# Mutating a minibinder against a TrkA family potassium uptake protein

The target is a TrkA family potassium uptake protein from the Terrabacteria group.

Target sequence: MSQSLYILVVGCGRLGAALANRLSQLGHSVVVVDINEAAFRALSSDFGGFQQVGDAAELSVLRQADIHRADALLAVTGEDTLNLMVAQVARMVFQVSYRYRLADSLWIFVAR

Starting binder: MSVRDLPREERRAIGRELNDELREVFERHRARYGDEDDEFEMVPVDDDEALEAFLERQRRRAQ

Predicted starting complex, target first:
């Protein structure tokens, strides 16, 4: 039995778009953030979520994407330092919430 | 009804289902585009040991 989640995907390259498309297909609420608006072309034509142009290094961008409501966050930009920063911000937000401790791990997908 | 109102055990089950879906997408993407995009890995941000291992790998790549 699937539960609809609010999921924030930071980075809309090939992998980020694949993740966002699948999660939207599964019925989740998805917000995709990328500094480059052209990156959103990788999203499926039936993608049902939101697209936000912005620099995720800015806290205001993450706040505008409603990071405090996120049930999960995926940091999949091509910049490992940015992925780490975004994940740390999300970790602090989820720490305060208690609802996401332990069982509701955040994930980053970072370049090896 | 928000997932935030569910019992902890049920929320953990939902998280496991989400993890399985993400892993499936990642592995399919890697199988299809491995030579182009195979440098990503899943790192659980709330696991300090995994995060420290990731940071150590990043320091080595920067050299």
């Amino acid at each position: 039995m699937s539960q609809s989640l609010y999921i924030l995907v930071v980075g809309c390259g090939r992998l980020g778009a694949a993740l966002a498309n699948r999660l939207s297909q599964l019925g989740h609420s998805v917000v995709v953030v990328d500094i480059n608006e052209a990156a959103f072309r990788a999203l499926s034509s039936d993608f049902g979520g939101f697209q936000q142009v912005g620099d995720a290094a800015e806290l205001s961008v993450l706040r505008q994407a409603d990071i405090h409501r996120a049930d999960a966050l995926l940091a999949v930009t091509g910049e490992d330092t940015l992925n780490l920063m975004v994940a740390q911000v999300a970790r602090m937000v989820f720490q305060v919430s208690y609802r996401y401790r332990l069982a509701d791990s955040l994930w980053i997908f970072v370049a090896r | 009804m928000s997932v935030r109102d569910l019992p902890r055990e049920e929320r953990r089950a939902i998280g496991r289902e989400l993890n399985d879906e993400l892993r499936e997408v990642f592995e399919r993407h890697r199988a299809r585009y491995g030579d182009e995009d195979d440098e990503f890995e899943m790192v659980p941000v709330d696991d300090d040991e995994a995060l420290e291992a990731f940071l150590e790998r990043q320091r080595r790549r920067a050299q």

All structures and outcomes here come from computation, and no affinity has been measured.

## Trial 1: R4->N and E41->R

Carrying R4->N and E41->R, the binder is predicted to hold the target about as well as the starting design, which remains the reference. In the binder's opening loop, R4 forms a salt bridge with target D71. Neutral N4 gives this up but hydrogen-bonds to target S105 and the backbone of Y100 and R101. On the binder's strand, R41 loses the backbone hydrogen bond that E41 makes with target V110. The binder shifts and picks up packing elsewhere, so gains and losses may cancel.

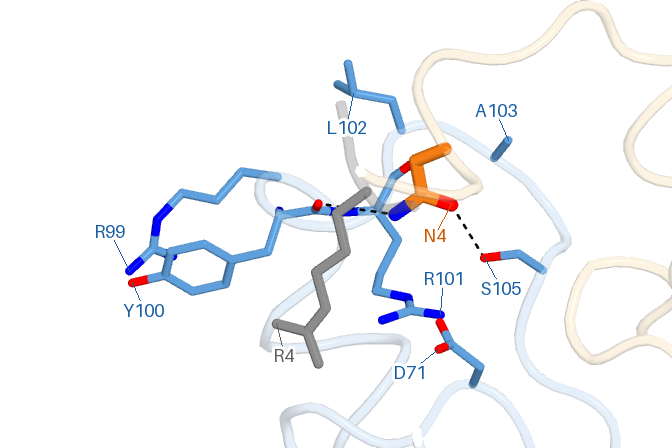
R4->N near target D71, Y100, R101 and S105, with the old side chain gray, the new one orange and target residues blue. Dashes in these pictures mark polar contacts in a single prediction; the text counts only contacts that most of the models share.

## Trial 2: L6->F and E17->D

Computed for L6->F with E17->D: essentially unaltered binding, so the reference stays. The larger F6 rests against target Q3, which L6 only grazes, but binder M1 and V3 lose their contacts with that same glutamine. In the first helix, E17 hardly reaches target S2, and the shorter D17 has no lasting partner. These peripheral contacts appear easy to exchange.

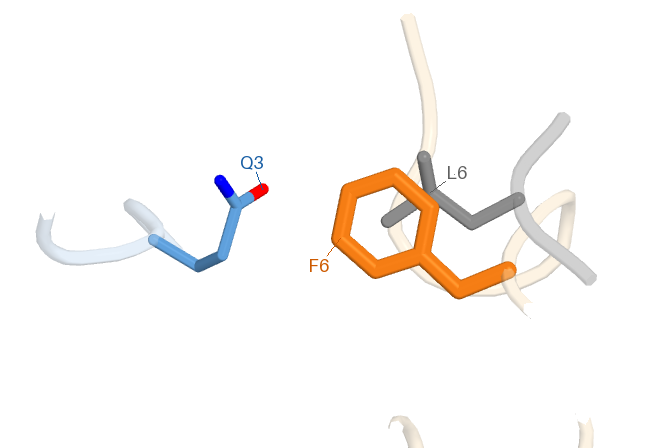
L6->F beside target Q3.

## Trial 3: L6->H and R30->F

The expected effect of L6->H and R30->F on affinity is detrimental, and neither is kept. H6 adds a hydrogen bond to target Q3. F30, in the first helix, removes a positive charge that sits near target R112, though its ring finds no stable contact. Both changes look reasonable on paper. The binder moves on the target, but the individual contacts do not explain the loss.

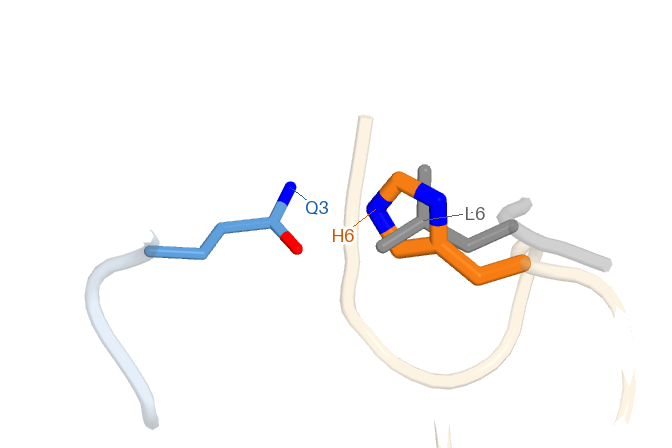
L6->H beside target Q3.

## Trial 4: E41->I and L51->S

With E41->I and L51->S, affinity for the target will probably increase, and this variant becomes the reference. I41 retains the backbone hydrogen bond to target V110. Isoleucine, branched at its beta carbon, favors an extended backbone and may steady the pairing between binder and target strands. In the second helix, L51 only skims target L84, Q88 and R91, whereas the small, polar S51 settles against R91. Either mutation, or both, could account for the gain.

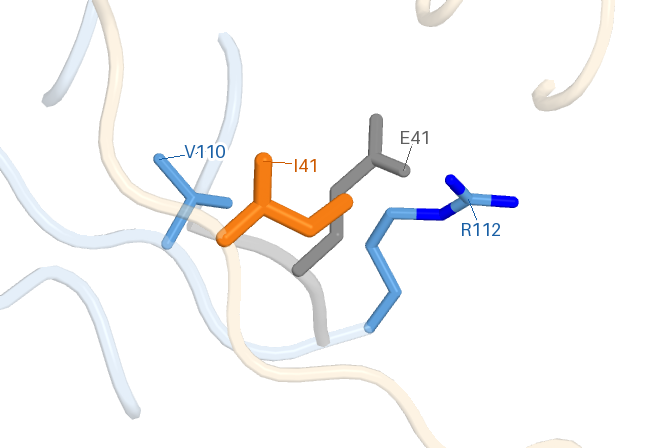
E41->I near target V110 and R112, with the old binder laid onto the new pose.

## Trial 5: F26->M and E39->D

Predicted binding strength for the F26->M, E39->D variant is lower than for the reference, so it is set aside. M26 still touches target L15 from the first helix, but with a flexible chain in place of a rigid ring. The clearer change is in the loop before the binder's strand, where E39 holds target R112 through a salt bridge, packing and a backbone hydrogen bond. D39, one carbon shorter, loses all of these. Conserving a charge does not necessarily conserve its contacts.

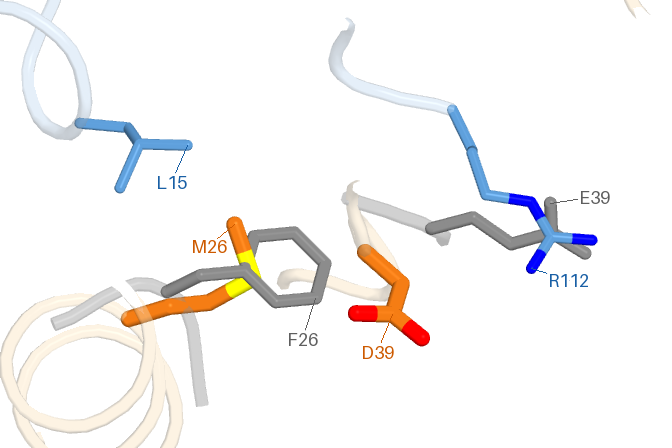
E39->D and F26->M with target R112 and L15.

## Trial 6: L22->M and Y33->I

Carrying L22->M and Y33->I, the binder forms a weaker modelled interaction than the reference, which stands. From the first helix, L22 fits among the hydrophobic target residues L19, L23, L74 and F109. The unbranched M22 keeps L19 and L23 but trades L74 and F109 for R22. Farther along the helix, Y33 lies against target R14, which I33 scarcely reaches. Both substitutions probably fit their surroundings less well.

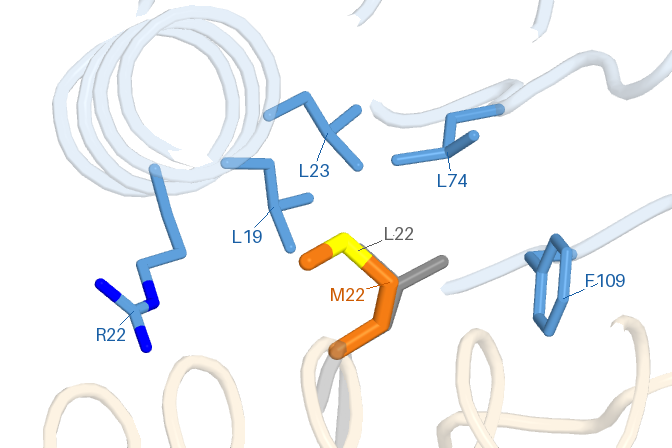
L22->M among target L19, R22, L23, L74 and F109.

## Trial 7: Y33->V and D46->L

Computed for Y33->V with D46->L: weaker binding, and the pair is dropped. Valine is smaller still than isoleucine, and V33 has no lasting contact with target R14. In the loop after the binder's strand, L46 touches target Y98 just as D46 does, gaining no new partner. The missing tyrosine is the more visible loss, since an aromatic face offers a broad surface for an arginine to lie on.

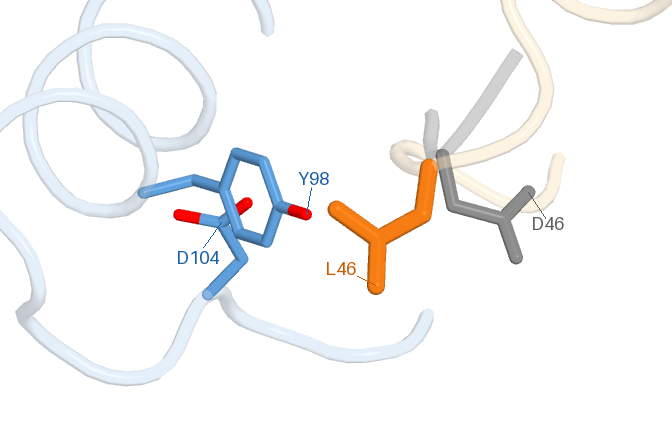
D46->L near target Y98 and D104.

## Trial 8: I41->K and D46->V

The predicted effect of I41->K and D46->V on affinity is unfavorable, so the reference is unchanged. K41 loses the backbone hydrogen bond to target V110 and the binder shifts, as with R41 in trial 1. A positive side chain near target R112 may disturb the strand pairing, although that earlier variant holds level with its own reference. V46 also leaves target Y98, and binder R11 loses a salt bridge to target D104, so several causes are possible.

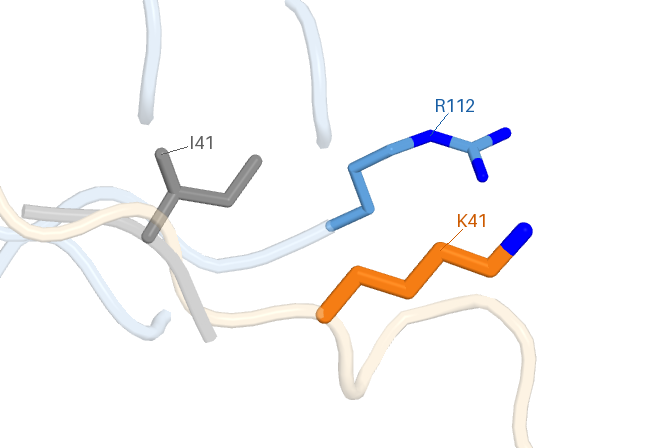
I41->K near target R112, with the old binder laid onto the new pose.

## Trial 9: V25->M and Q58->E

With V25->M and Q58->E, affinity is expected to decrease, and neither is carried forward. In the first helix, M25 meets the same target residues as V25: A18, L19 and R22. However, neighboring binder L22 loses its contact with target L19, suggesting that methionine crowds the patch. In the second helix, E58 turns a hydrogen bond with target R112 into a salt bridge, which is not enough to make the pair favorable.

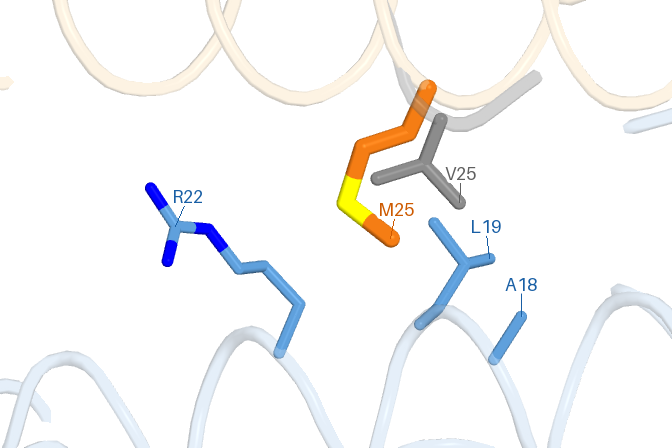
V25->M against target A18, L19 and R22.

## Trial 10: L22->R and A62->S

Binding strength for the L22->R, A62->S variant is predicted to be far lower than for the reference, and it is discarded. No reliable bound structure emerges, so only the old contacts can guide an explanation. A62, at the end of the second helix, merely brushes target L84, whereas L22 sits among target L19, L23, L74 and F109. Burying a long, charged arginine among these hydrophobic side chains is the likely problem.

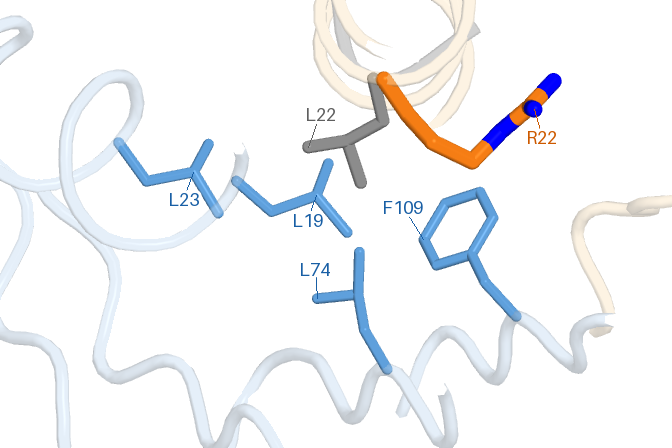
L22->R with target L19, L23, L74 and F109.

## Trial 11: R4->Y and R28->K

Carrying R4->Y and R28->K, the binder is predicted to grip the target less firmly, and the reference holds. Y4 hydrogen-bonds to the backbone of target A70 and S105, but loses the salt bridge to D71 and the packing against L102 and A103. Neither arginine nor lysine at binder position 28 engages the target. The changed loop contacts may matter, though the N4 variant in trial 1 gives up the same salt bridge at no net cost.

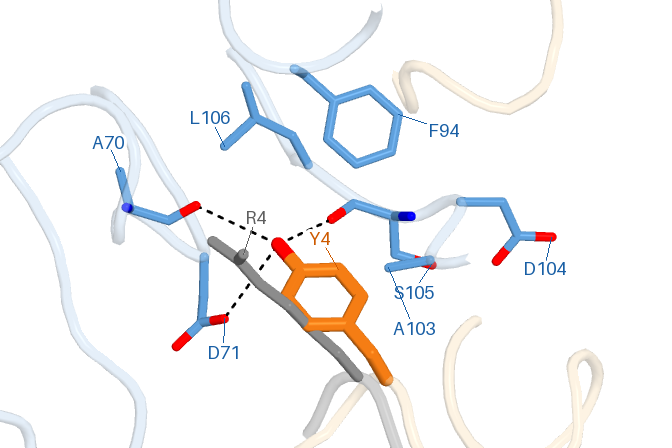
R4->Y near target A70, D71, A103 and S105.

## Trial 12: V43->I and E52->Q

Computed for V43->I with E52->Q: about the same binding, leaving the reference in place. On the binder's strand, I43 preserves the backbone hydrogen bond and packing with target I108, and its extra carbon reaches V110. In the second helix, Q52 still touches target R91 but cannot form the salt bridge of E52. The two effects may offset each other, or both may be small.

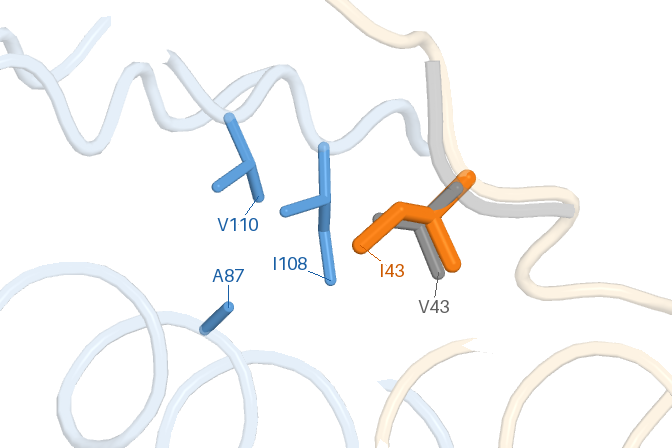
V43->I beside target A87, I108 and V110.

## Trial 13: E39->Q and D46->F

Little effect on affinity is expected from E39->Q and D46->F, and neither is adopted. Q39 loses the salt bridge to target R112 but, unlike D39 in trial 5, retains the backbone hydrogen bond. This hints that side-chain length and backbone placement count for more here than charge. F46 leaves target Y98 and only skims A103 and D104, making little use of its ring.

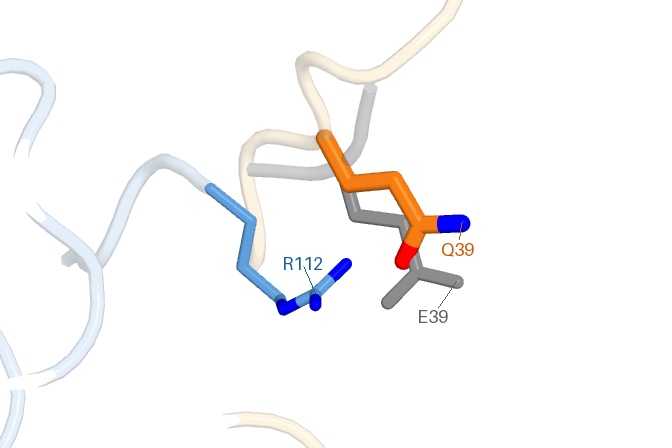
E39->Q beside target R112.

## Trial 14: S2->N and Y33->E

With S2->N and Y33->E, affinity will probably fall, so the reference is retained. Binder S2 has only a glancing contact with target Q3, and N2 has none that persists. E33 replaces the tyrosine's packing on target R14 with a salt bridge. Water competes for such charges, which may make the bridge a poor substitute. Variants with isoleucine, valine and glutamate here all fare worse, pointing to a preference for the ring, though each carries a second mutation.

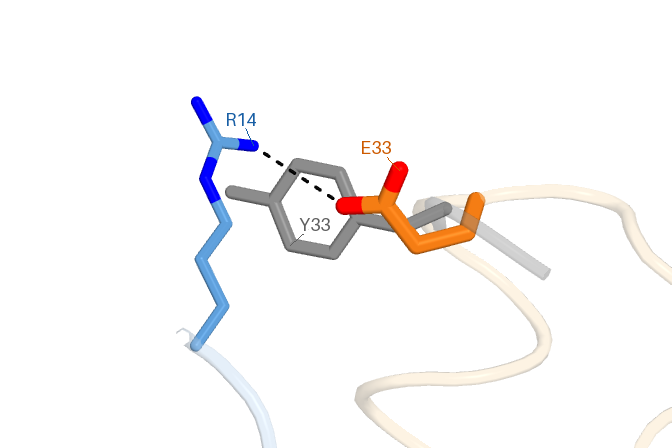
Y33->E beside target R14.

## Trial 15: V3->P and D38->N

Computed binding strength for the V3->P, D38->N variant is below that of the reference, and it goes no further. In the opening loop, P3 keeps contact with target L5 and D71 but loses Q3. N38, in the loop before the strand, gains packing on target R112 but removes a negative charge near it. Proline's restricted backbone or the lost charge could be responsible, but the contacts do not settle it.

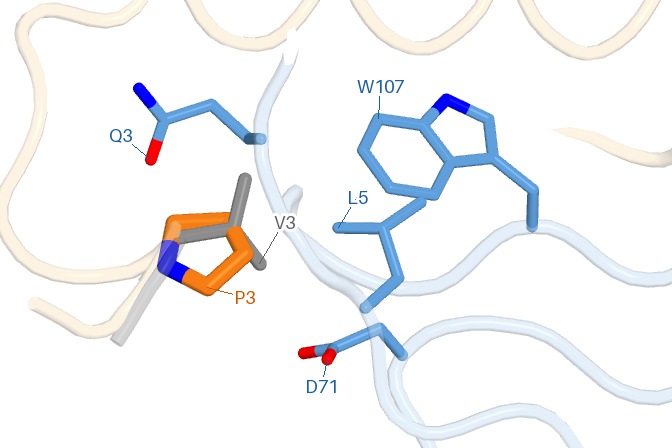
V3->P near target Q3, L5, D71 and W107.

## Trial 16: L6->V and I14->Q

Carrying L6->V and I14->Q, the binder is predicted to roughly match the reference, which is kept. V6 loses the faint contact of L6 with target Q3. In the first helix, polar Q14 keeps target W107 but lets go of Q3 and L5, while binder M1 and V3 also lose contacts. That so much can go at little cost suggests that the target's N-terminal region contributes only modestly.

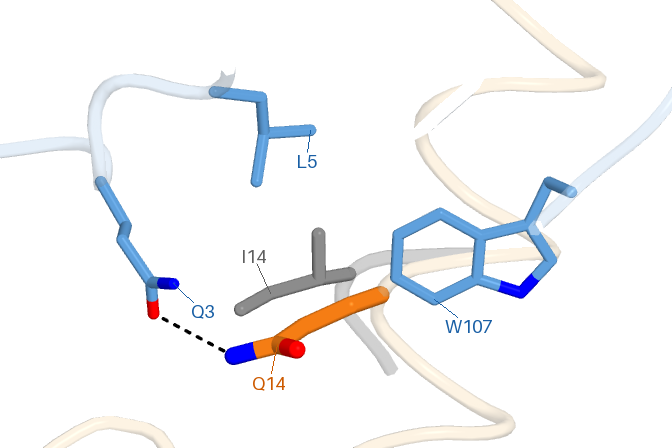
I14->Q near target Q3, L5 and W107.

## Trial 17: H29->W and A62->L

Computed for H29->W with A62->L: tighter binding, and this variant becomes the reference. In the first helix, W29 meets target R14 and L15 as H29 does, but offers a broader, more hydrophobic ring. At the end of the second helix, L62 packs against target D80 and L84, where alanine hardly touches. Binder R59 also gains a hydrogen bond to target Q88, while binder R11 loses its salt bridge to D104. Fuller packing is a plausible explanation, though neither mutation is tested alone.

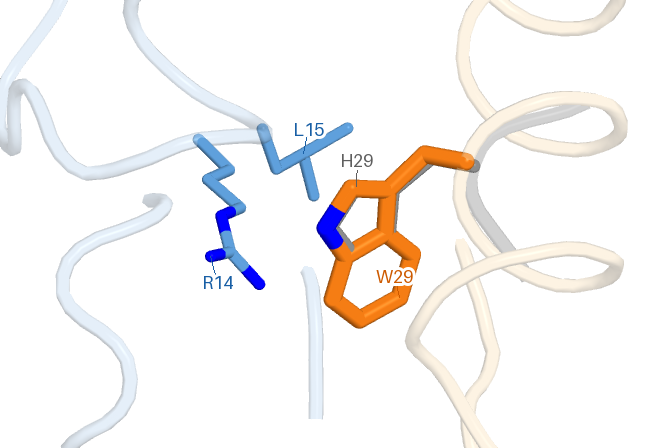
H29->W against target R14 and L15.

## The final design and what the target wants

The best design comes from trial 17 and carries H29->W, E41->I, L51->S and A62->L. It is predicted to bind far better than the starting design, with a confidently modelled interface.

Final binder: MSVRDLPREERRAIGRELNDELREVFERWRARYGDEDDEFIMVPVDDDEASEAFLERQRRRLQ

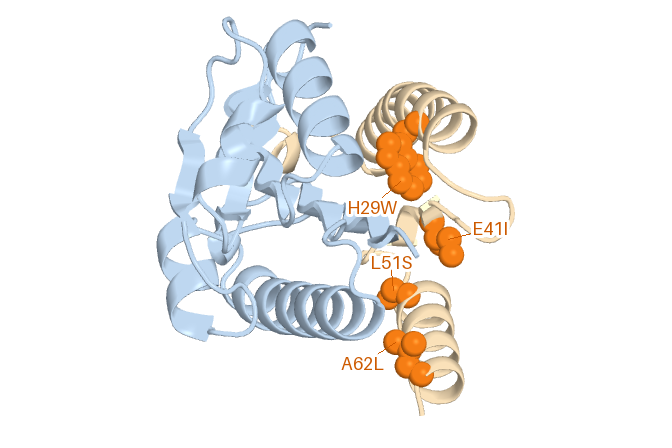
The final complex, with the target pale blue, the binder pale orange and side chains that differ from the start as orange spheres.

Because mutations come in pairs, preferences at single positions are inferences. Along the binder's first helix, the predictions favor leucine at 22 in the target's hydrophobic patch of L19, L23, L74 and F109, with compact valine at 25. They also favor aromatic rings at 26, 29 and 33, covering target L15 and R14.

The binder's strand should keep its backbone hydrogen bonds to target I108 and V110, with isoleucine at 41 and valine or isoleucine at 43. Binder F40, M42 and V45 supply hydrophobic packing alongside. Just before the strand, glutamate or glutamine at 39 preserves the backbone bond to target R112.

In the second helix, the favored design places a small serine at 51, near acidic D48 and E52, against target R91, and a leucine at 62 against target D80 and L84. Changes in the opening loop bring no predicted gain.

The predictions argue most strongly against arginine at binder position 22. They also discourage methionine at 22 or 25, aspartate at 39, a positive charge at 41 and giving up the ring at 33. On this target, close-fitting packing and an intact strand pairing appear to be better guides than added salt bridges.